Scientist: The target is the addiction module toxin RelE from Sphingomonadaceae, or possibly one domain of it: MENGHTIAETQAYIKQAERIGLTAAERAAIKLYLSQHPDTGDLVQGSGGVRKVRFARRGTGKSGGVRVFTFYWRVDEPLYLLAVISKTKQANLSNEQINMLASITKEIKNG

The starting binder is an antibody Fv, with each chain numbered sequentially: VH: QVQLVQSGAEVKKPGASVKVSCKASGYIFTKYSMNWMRQAPGQGLEWMGWIGRNPGFKKYADKFQGRVTFTLDTSISTAYMELSRLRSDDTAVYYCARIFKDTNALAYWGQGTLVTVSS VL: DVVMTQSPLSLPVTLGQPASISCRSSQSLVYYDGDILLHWYLQKPGQSPQLLIYKVSNRASGVPDRFSGSGSGTDFTLKISRVEAEDVGVYYCMQTGLLPITFGQGTKLEIK

Modelled complex:
């Protein structure tokens, strides 16, 4: 269990987590879970292999929570945390956001 | 053009450590992970782990966790595998290998380093 | 861990005859992006392993077209249409889709 998968947070993810107000404990819990389950979540069609993973939040919203967008391409790559959105502020990704994820994953694959 | 050249054979006693080097050329060293395998005499191949593009992340196979350390020296394009508390069943040929493009297939192998552990 | 099981473990073949090596995984190797990260290697006597086939069916550079790979899911096959003397060695399948990376036990091909 101590040999969890390496997590790489993008600058975009970090800024989004800060804007949402995710606490240090919440960010650590997300990383711990994903390091142990790097291939979890639902594929986002058209994104080039991005998965969305839902995490609950104790807070003001009854349907509150965040969706973390991850990319786990190959076993010798880190699990990338590409984006996080607040469910109370955005229900679904736009096509433009999906295309942006596809562009990011293509860049990661090409190095 | 990609070449991986490993250090020479080693003879060690039980309880000692060994450090095998793997010098890379023909590519941008920090662009790819380095994998380590071993092969006991007359036996199959066994994956030991990898060290990532940046020296800060790596993965050890559970069997070797706590005994193996992977490091990089990017200034001389060299990867290292150190195995401690050696036992006679660590006698093997140790290989470094790099992936082929985006496939994770190990296409580029070092020549191997025989490590013999005997009293 | 994904267990890779090869059959047969010993394969004597008459020169010029076909050979077939089976590799079975303990779980599906279909990766989320549709790739199947199953690869084949030949280790000739006294040499490092060399890549023959990557992602089930793609021949590596310089590999003769008498070598072909096929399969899906959990069952994979390497075929040699006409065995030549230089094909002697141990053949391994390897999966890289799940950690830990695992190899089959090897199939020793010999000319009888």
């Amino acid at each position: 269990m101590e040999n969890g998968h390496t997590i790489a947070e993008t600058q975009a993810y970090i800024k989004q987590a800060e804007r949402i107000g995710l606490t240090a404990a919440e960010r650590a819990a997300i990383k711990l879970y994903l390091s142990q389950h790097p291939d979890t979540g639902d594929l986002v069609q058209g994104s080039g292999g991005v998965r969305k993973v839902r995490f609950a939040r104790r807070g003001t919203g009854k349907s509150g929570g965040v969706r973390v967008f991850t990319f786990y391409w190959r076993v010798d790559e880190p699990l990338y945390l590409l984006a996080v959105i607040s469910k109370t502020k955005q229900a679904n990704l736009s096509n433009e956001q999906i295309n942006m994820l596809a562009s990011i994953t293509k860049e990661i694959k090409n190095g | 053009q990609v070449q991986l050249v490993q250090s020479g054979a080693e003879v060690k006693k039980p309880g000692a450590s060994v450090k095998v080097s793997c010098k890379a050329s023909g590519y941008i060293f920090t662009k790819y992970s380095m994998n380590w395998m071993r092969q006991a005499p007359g036996q199959g191949l066994e994956w030991m782990g990898w060290i990532g593009r940046n020296p800060g992340f790596k993965k050890y196979a559970d069997k070797f966790q706590g005994r193996v350390t992977f490091t990089l020296d990017t200034s001389i394009s060299t990867a290292y595998m150190e195995l401690s508390r050696l036992r006679s069943d660590d006698t093997a040929v140790y290989y470094c290998a790099r992936i082929f493009k985006d496939t994770n297939a190990l296409a580029y192998w070092g020549q191997g380093t025989l490590v013999t552990v005997s009293s | 861990d994904v267990v890779m099981t090869q059959s047969p473990l010993s394969l004597p073949v008459t020169l010029g005859q076909p050979a077939s090596i089976s590799c079975r995984s303990s779980q599906s190797l279909v990766y989320y992006d549709g790739d199947i990260l199953l690869h084949w290697y030949l280790q000739k006597p006294g040499q490092s392993p060399q890549l023959l086939i990557y992602k089930v069916s793609n021949r590596a550079s310089g590999v003769p077209d008498r070598f072909s790979g096929s399969g899906s899911g959990t069952d994979f096959t390497l075929k040699i249409s006409r065995v030549e003397a230089e094909d002697v060695g141990v053949y391994y399948c390897m999966q890289t889709g799940l950690l830990p990376i695992t190899f089959g036990q090897g199939t020793k091909l010999e000319i009888k």

Where is the site?

Colleague: It centres on target loop residues Y72 to P78, a mix of aromatic, aliphatic and charged side chains. Every structure and outcome here comes from computation, not experiment. Binder residues carry VH or VL, and unmarked ones are the target's.

Scientist: What does VH F57V do in CDR-H2?

Colleague: It is predicted to destabilize the complex. The phenylalanine rests against T6 and P78, which valine may be too short to reach. The variant has no reliable pose, so its contacts are unknown.

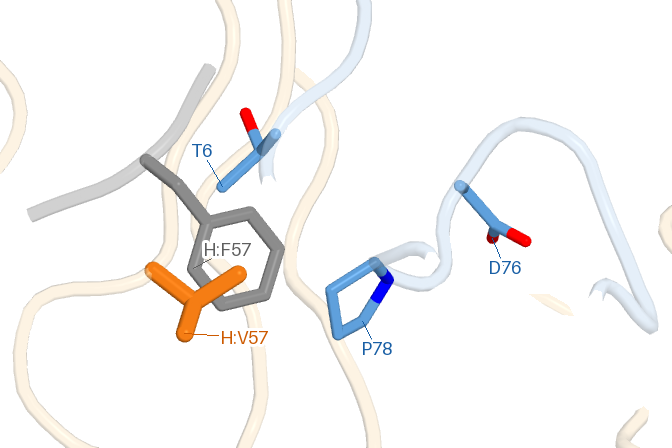
VH F57V near T6, D76 and P78, with the old side chain gray, the new one orange and target residues blue. These views use one predicted model apiece and draw its polar contacts as dashes; the text counts only contacts that most of the models share.

Scientist: And VH S33N with VL Y31V and T96W?

Colleague: Predicted binding is reduced. Originally VH S33 hydrogen-bonds to D76, VL Y31 lies against W73, and VL T96 grazes V75. Larger residues might crowd D76 and V75, but the new geometry is uncertain.

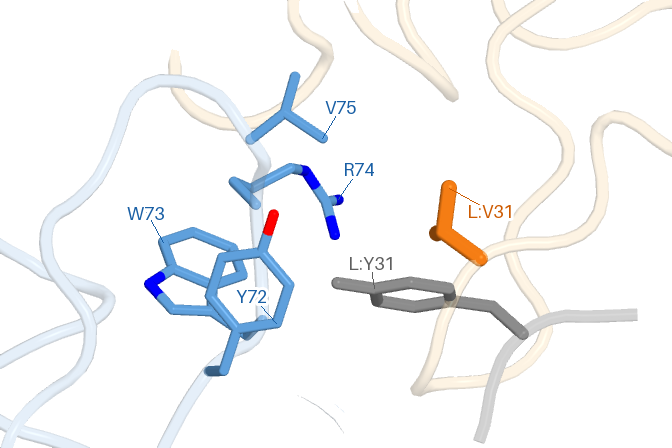
VL Y31V beside target residues Y72 to V75.

Scientist: What about VH W50E and R53Q with VL L99F?

Colleague: They are predicted to be deleterious. VH W50 covers V75 and D76, while VH R53 forms a salt bridge with E77. No dependable pose emerges, though a more negative CDR-H2 plausibly suits this acidic patch poorly.

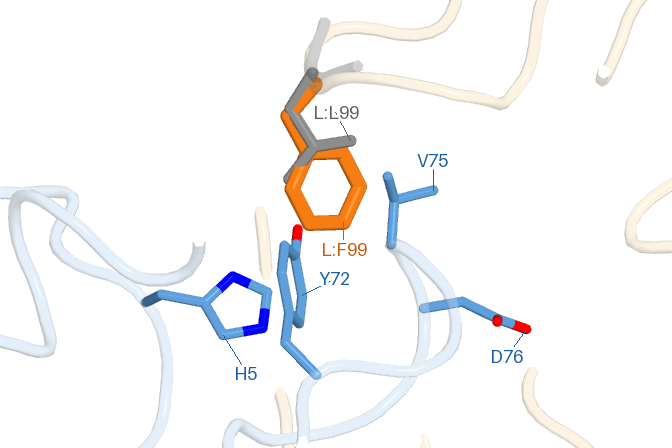
VL L99F laid onto the earlier pose, near H5, Y72, V75 and D76.

Scientist: How does VH D102Y fare in CDR-H3?

Colleague: Predicted binding is essentially unchanged. Tyrosine keeps the W73 contact and the bond from its own backbone to R74. It also reaches K109 and N110, without evident benefit, and is not kept.

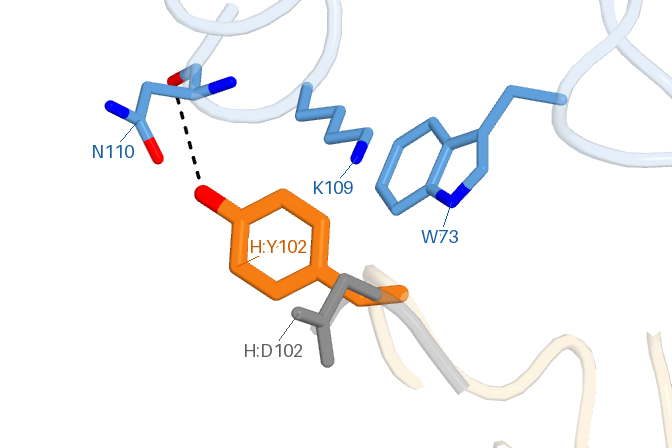
VH D102Y with W73, K109 and N110.

Scientist: And VH N104F, in the same loop?

Colleague: That replacement is predicted to be deleterious. Asparagine hydrogen-bonds to R74 and D76. The variant cannot be placed reliably, but a phenyl ring cannot supply those bonds, which may matter in this pose.

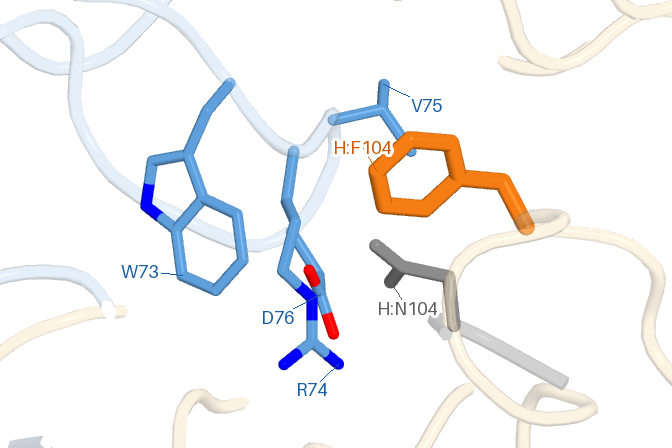
VH N104F beside target residues W73 to D76.

Scientist: What happens with VL Y31I in CDR-L1?

Colleague: Predicted binding is reduced. Tyrosine leans on W73 and hydrogen-bonds to its backbone. Isoleucine's branched shape may fit poorly here, though its placement is unresolved.

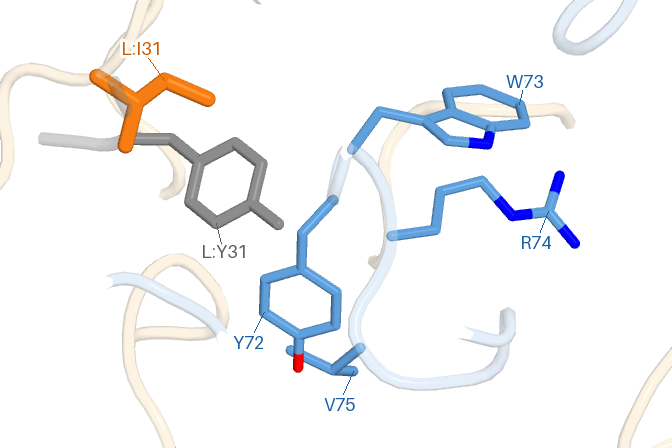
VL Y31I near target residues Y72 to V75.

Scientist: Suppose VH S33D and W50L come with VL Y31D?

Colleague: The set is predicted to destabilize the complex. It replaces side chains that hydrogen-bond to D76 and the backbones of V75 and W73. Repulsion between VH D33 and D76 is plausible, but there is no trustworthy pose to check.

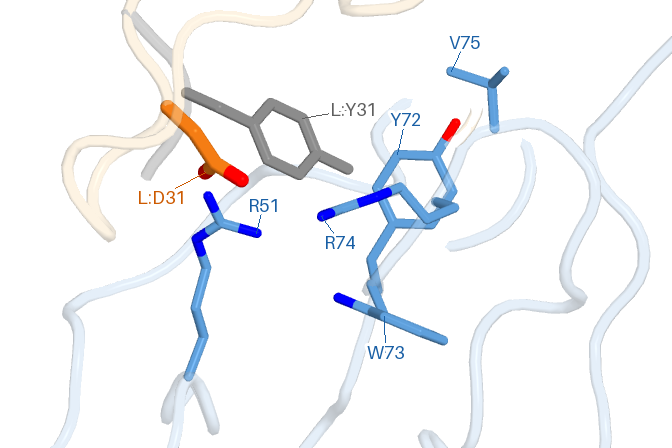
VL Y31D overlaid on the earlier pose, with R51 and Y72 to V75.

Scientist: What of VH K31E and N104G with VL G97N?

Colleague: This variant is predicted to be deleterious. Beforehand, VH K31 has no lasting contact and VL G97 only brushes V75. Losing the VH N104 bonds to R74 and D76 could contribute, although the resulting arrangement is unclear.

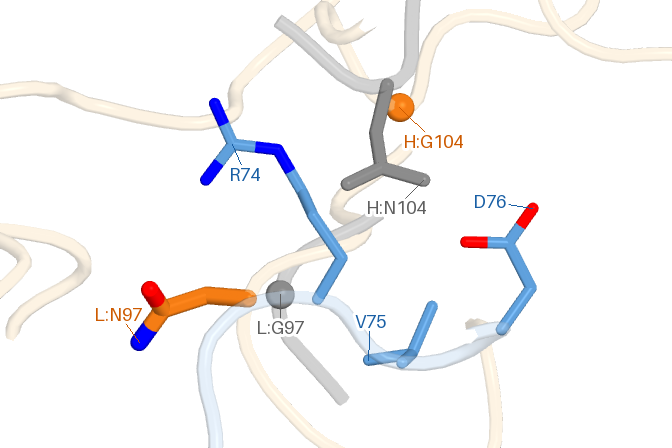
VH N104G and VL G97N with R74, V75 and D76.

Scientist: And VH P55G, D102S and N104D?

Colleague: Predicted binding is reduced, so the start remains the running best. VH P55 has no regular partner, VH D102 touches W73, and VH N104 bonds to D76. Turning that amide into an acid might repel D76, but the pose is unsettled and no replacement is isolated.

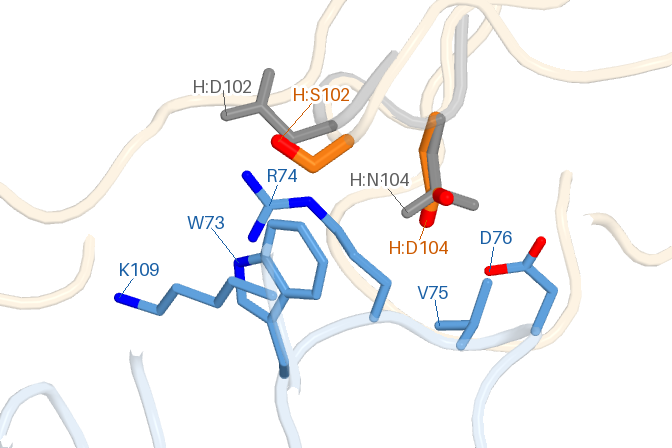
VH N104D and D102S laid onto the earlier pose, near W73 to D76 and K109.

Scientist: What does VL Y31K do?

Colleague: It is predicted to stabilize the complex and becomes the running best. Lysine gives up tyrosine's W73 contacts and finds no steady partner, and the VL D33 salt bridge to R74 disappears. Meanwhile VH F57 gains contact with D76 and E77, and VL Y32 bonds to the G48 backbone. The benefit may be indirect, and losing tyrosine cannot alone explain the isoleucine result.

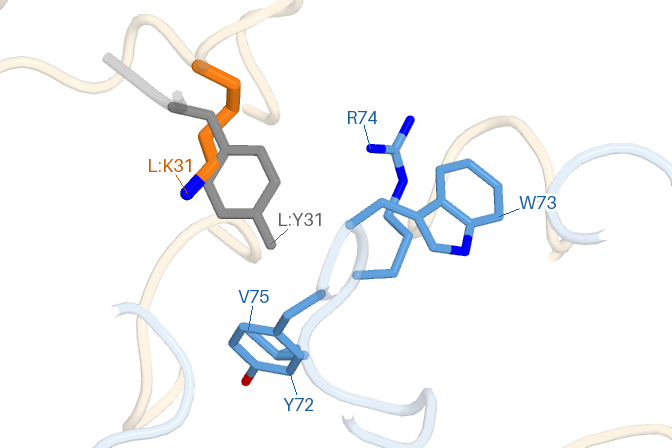
VL Y31K beside target residues Y72 to V75.

Scientist: How about VL G97L, L98K and L99A in CDR-L3?

Colleague: Predicted binding is greatly improved, and all three are carried forward. Previously VL L99 sits against V75, which the other two graze. Now the pose shifts: VL L97 meets D39 and its backbone bonds to Y72, while VL K98 and A99 touch the target lightly. VH K31 and Y32 engage R74, and VH F57 leaves D76 and E77. Redistributing the loop's bulk may permit this reseating, but the credit belongs to the set.

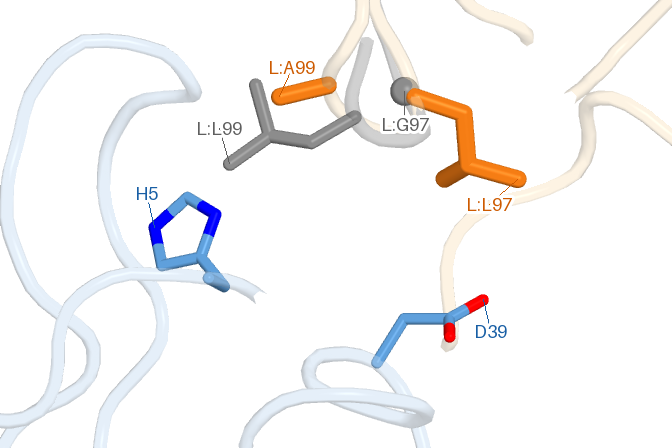
VL L99A and G97L near H5 and D39, with the old binder laid onto the new pose.

Scientist: And VH S33K and N104Q with VL Y32D?

Colleague: They are predicted to be strongly deleterious. In the running best, VH S33 bonds to the D76 backbone, VH N104 to the V75 backbone, and VL Y32 lies against G49 and R51. With no credible new pose, crowding by the longer side chains and lost aromatic packing are only possible causes.

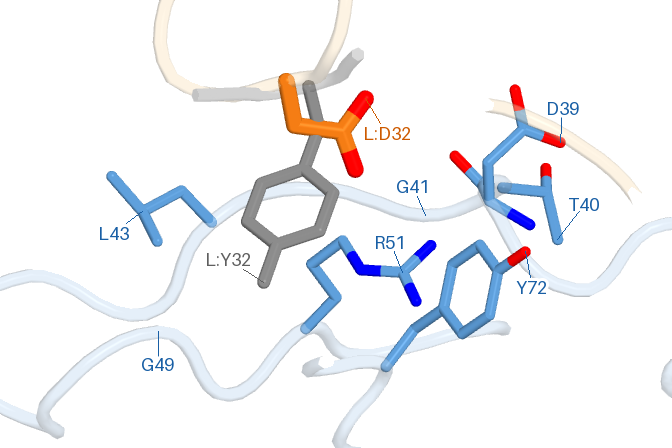
VL Y32D overlaid on the earlier pose, with target residues including G49, R51 and Y72.

Scientist: Does the charge reversal VH K101E matter?

Colleague: It is predicted to be neutral and is not retained. Either residue bonds to R74 through its own backbone, which may explain the tolerance, although VH I99 loses its R74 contact.

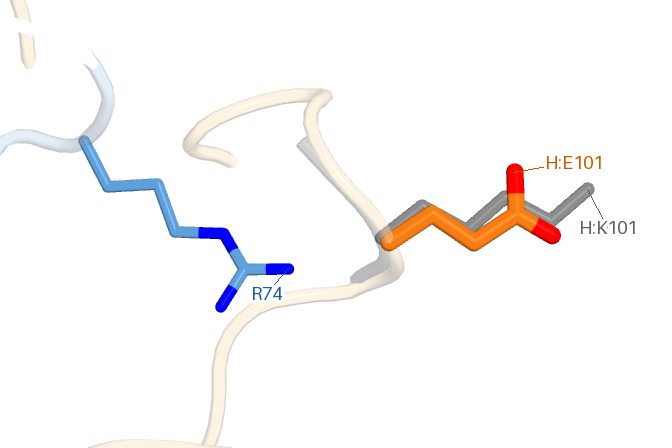
VH K101E with R74.

Scientist: What about VH G56I and D102E with VL K31N?

Colleague: Together they are predicted to be beneficial, giving a new running best. VH position 56 has no stable contact before or after. VH E102 loses aspartate's bonds to W73 and R74. VL N31 merely brushes W73, whereas lysine in the shifted pose bonds to the Y72 and W73 backbones. VH K31 and Y32 also release R74, but VL Y32 gains W73 and K109. With so much lost, the contacts do not readily explain the gain.

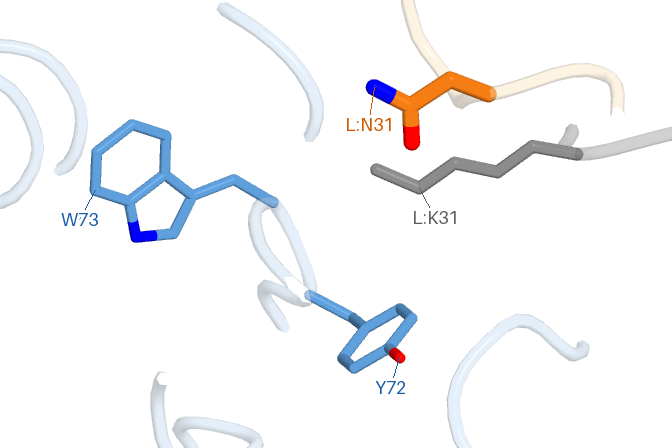
VL K31N beside Y72 and W73.

Scientist: How do VH I56A, F100D and N104F fare?

Colleague: Predicted binding is about the same, and the running best stands. The first two positions have no consistent contact either way. VH N104 now only skims W73 and R74, and phenylalanine settles against both. Its earlier cost may be absent because asparagine no longer has hydrogen bonds to lose, though the accompanying replacements could contribute.

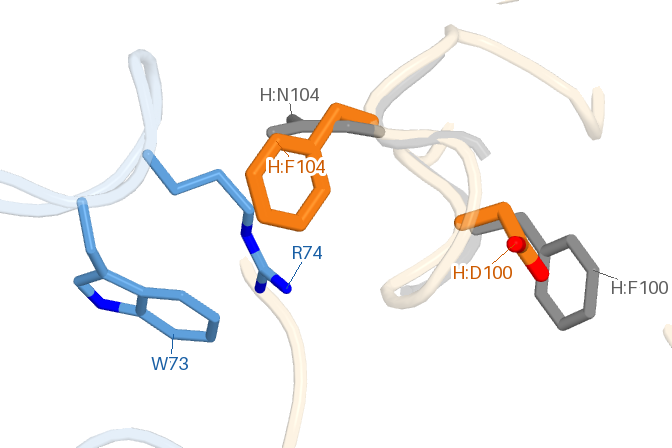
VH N104F and F100D with W73 and R74.

Scientist: And VH F57L, K58Q and K101W?

Colleague: The combination is predicted to destabilize the complex. Leucine keeps T6 and P78 but misses A8, while glutamine preserves the bond from its backbone to T6. Tryptophan loses lysine's bond to the K109 backbone and scarcely meets R74, and VL Y32 stops packing against K109. Any of these losses could matter.

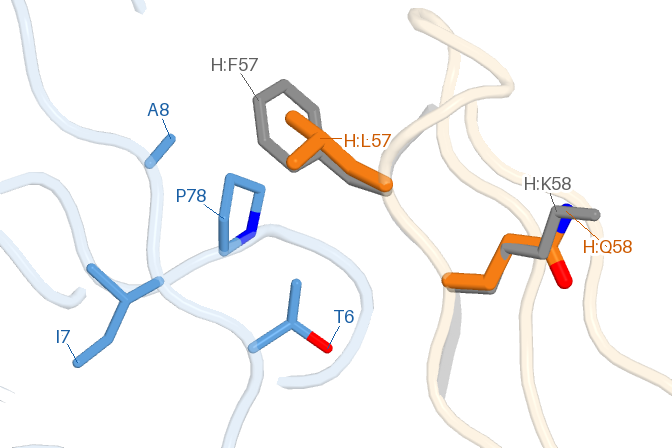
VH F57L and K58Q near T6, I7, A8 and P78.

Scientist: What does VH I56G do?

Colleague: It is predicted to be neutral, so isoleucine stays. Neither residue steadily contacts the target. This suggests that the earlier gain comes from VH D102E, VL K31N or both.

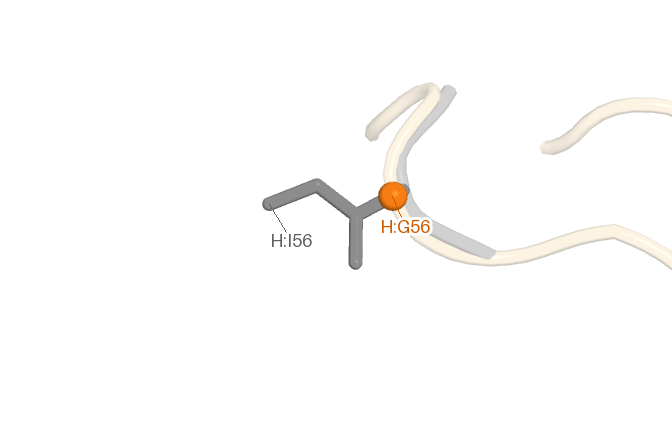
VH I56G, with no target residue close enough to draw.

Scientist: Which design is best overall?

Colleague: The one carrying VH G56I and D102E with VL Y31N, G97L, L98K and L99A. Its interface is confidently modelled, and predicted binding is greatly improved over the start: VH: QVQLVQSGAEVKKPGASVKVSCKASGYIFTKYSMNWMRQAPGQGLEWMGWIGRNPIFKKYADKFQGRVTFTLDTSISTAYMELSRLRSDDTAVYYCARIFKETNALAYWGQGTLVTVSS VL: DVVMTQSPLSLPVTLGQPASISCRSSQSLVNYDGDILLHWYLQKPGQSPQLLIYKVSNRASGVPDRFSGSGSGTDFTLKISRVEAEDVGVYYCMQTLKAPITFGQGTKLEIK

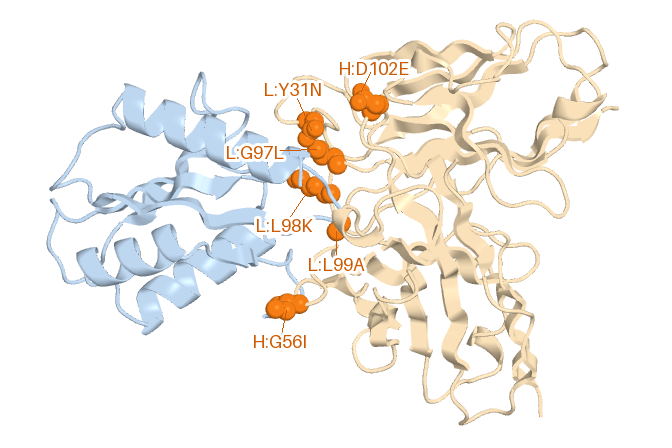
The whole final complex, with the target pale blue, the binder pale orange and side chains that differ from the start as orange spheres.

Scientist: So what does this target want from a binder?

Colleague: The predictions favor aromatic packing: VH W50 over D76 to P78, VH F57 against T6, A8 and P78, and VL Y32 against G48, G49, W73 and K109. Of these, only VH F57 is tested alone. Small polar VH S33 and N35 hydrogen-bond to D76, positive VH R53 and VL K98 pair with E77 and D39, and aliphatic VH I99 and VL I101 meet R74 and V75 respectively. At the edge, VH K59 and D62 bond to N3.

They also favor leucine, lysine and alanine together at VL 97 to 99, and lysine or asparagine at VL 31. They disfavor branched hydrophobic residues at VL 31, shrinking those aromatics and, judging from combined replacements, adding acids beside D76 and E77. At VH 104, they favor keeping asparagine wherever the pose lets it form hydrogen bonds.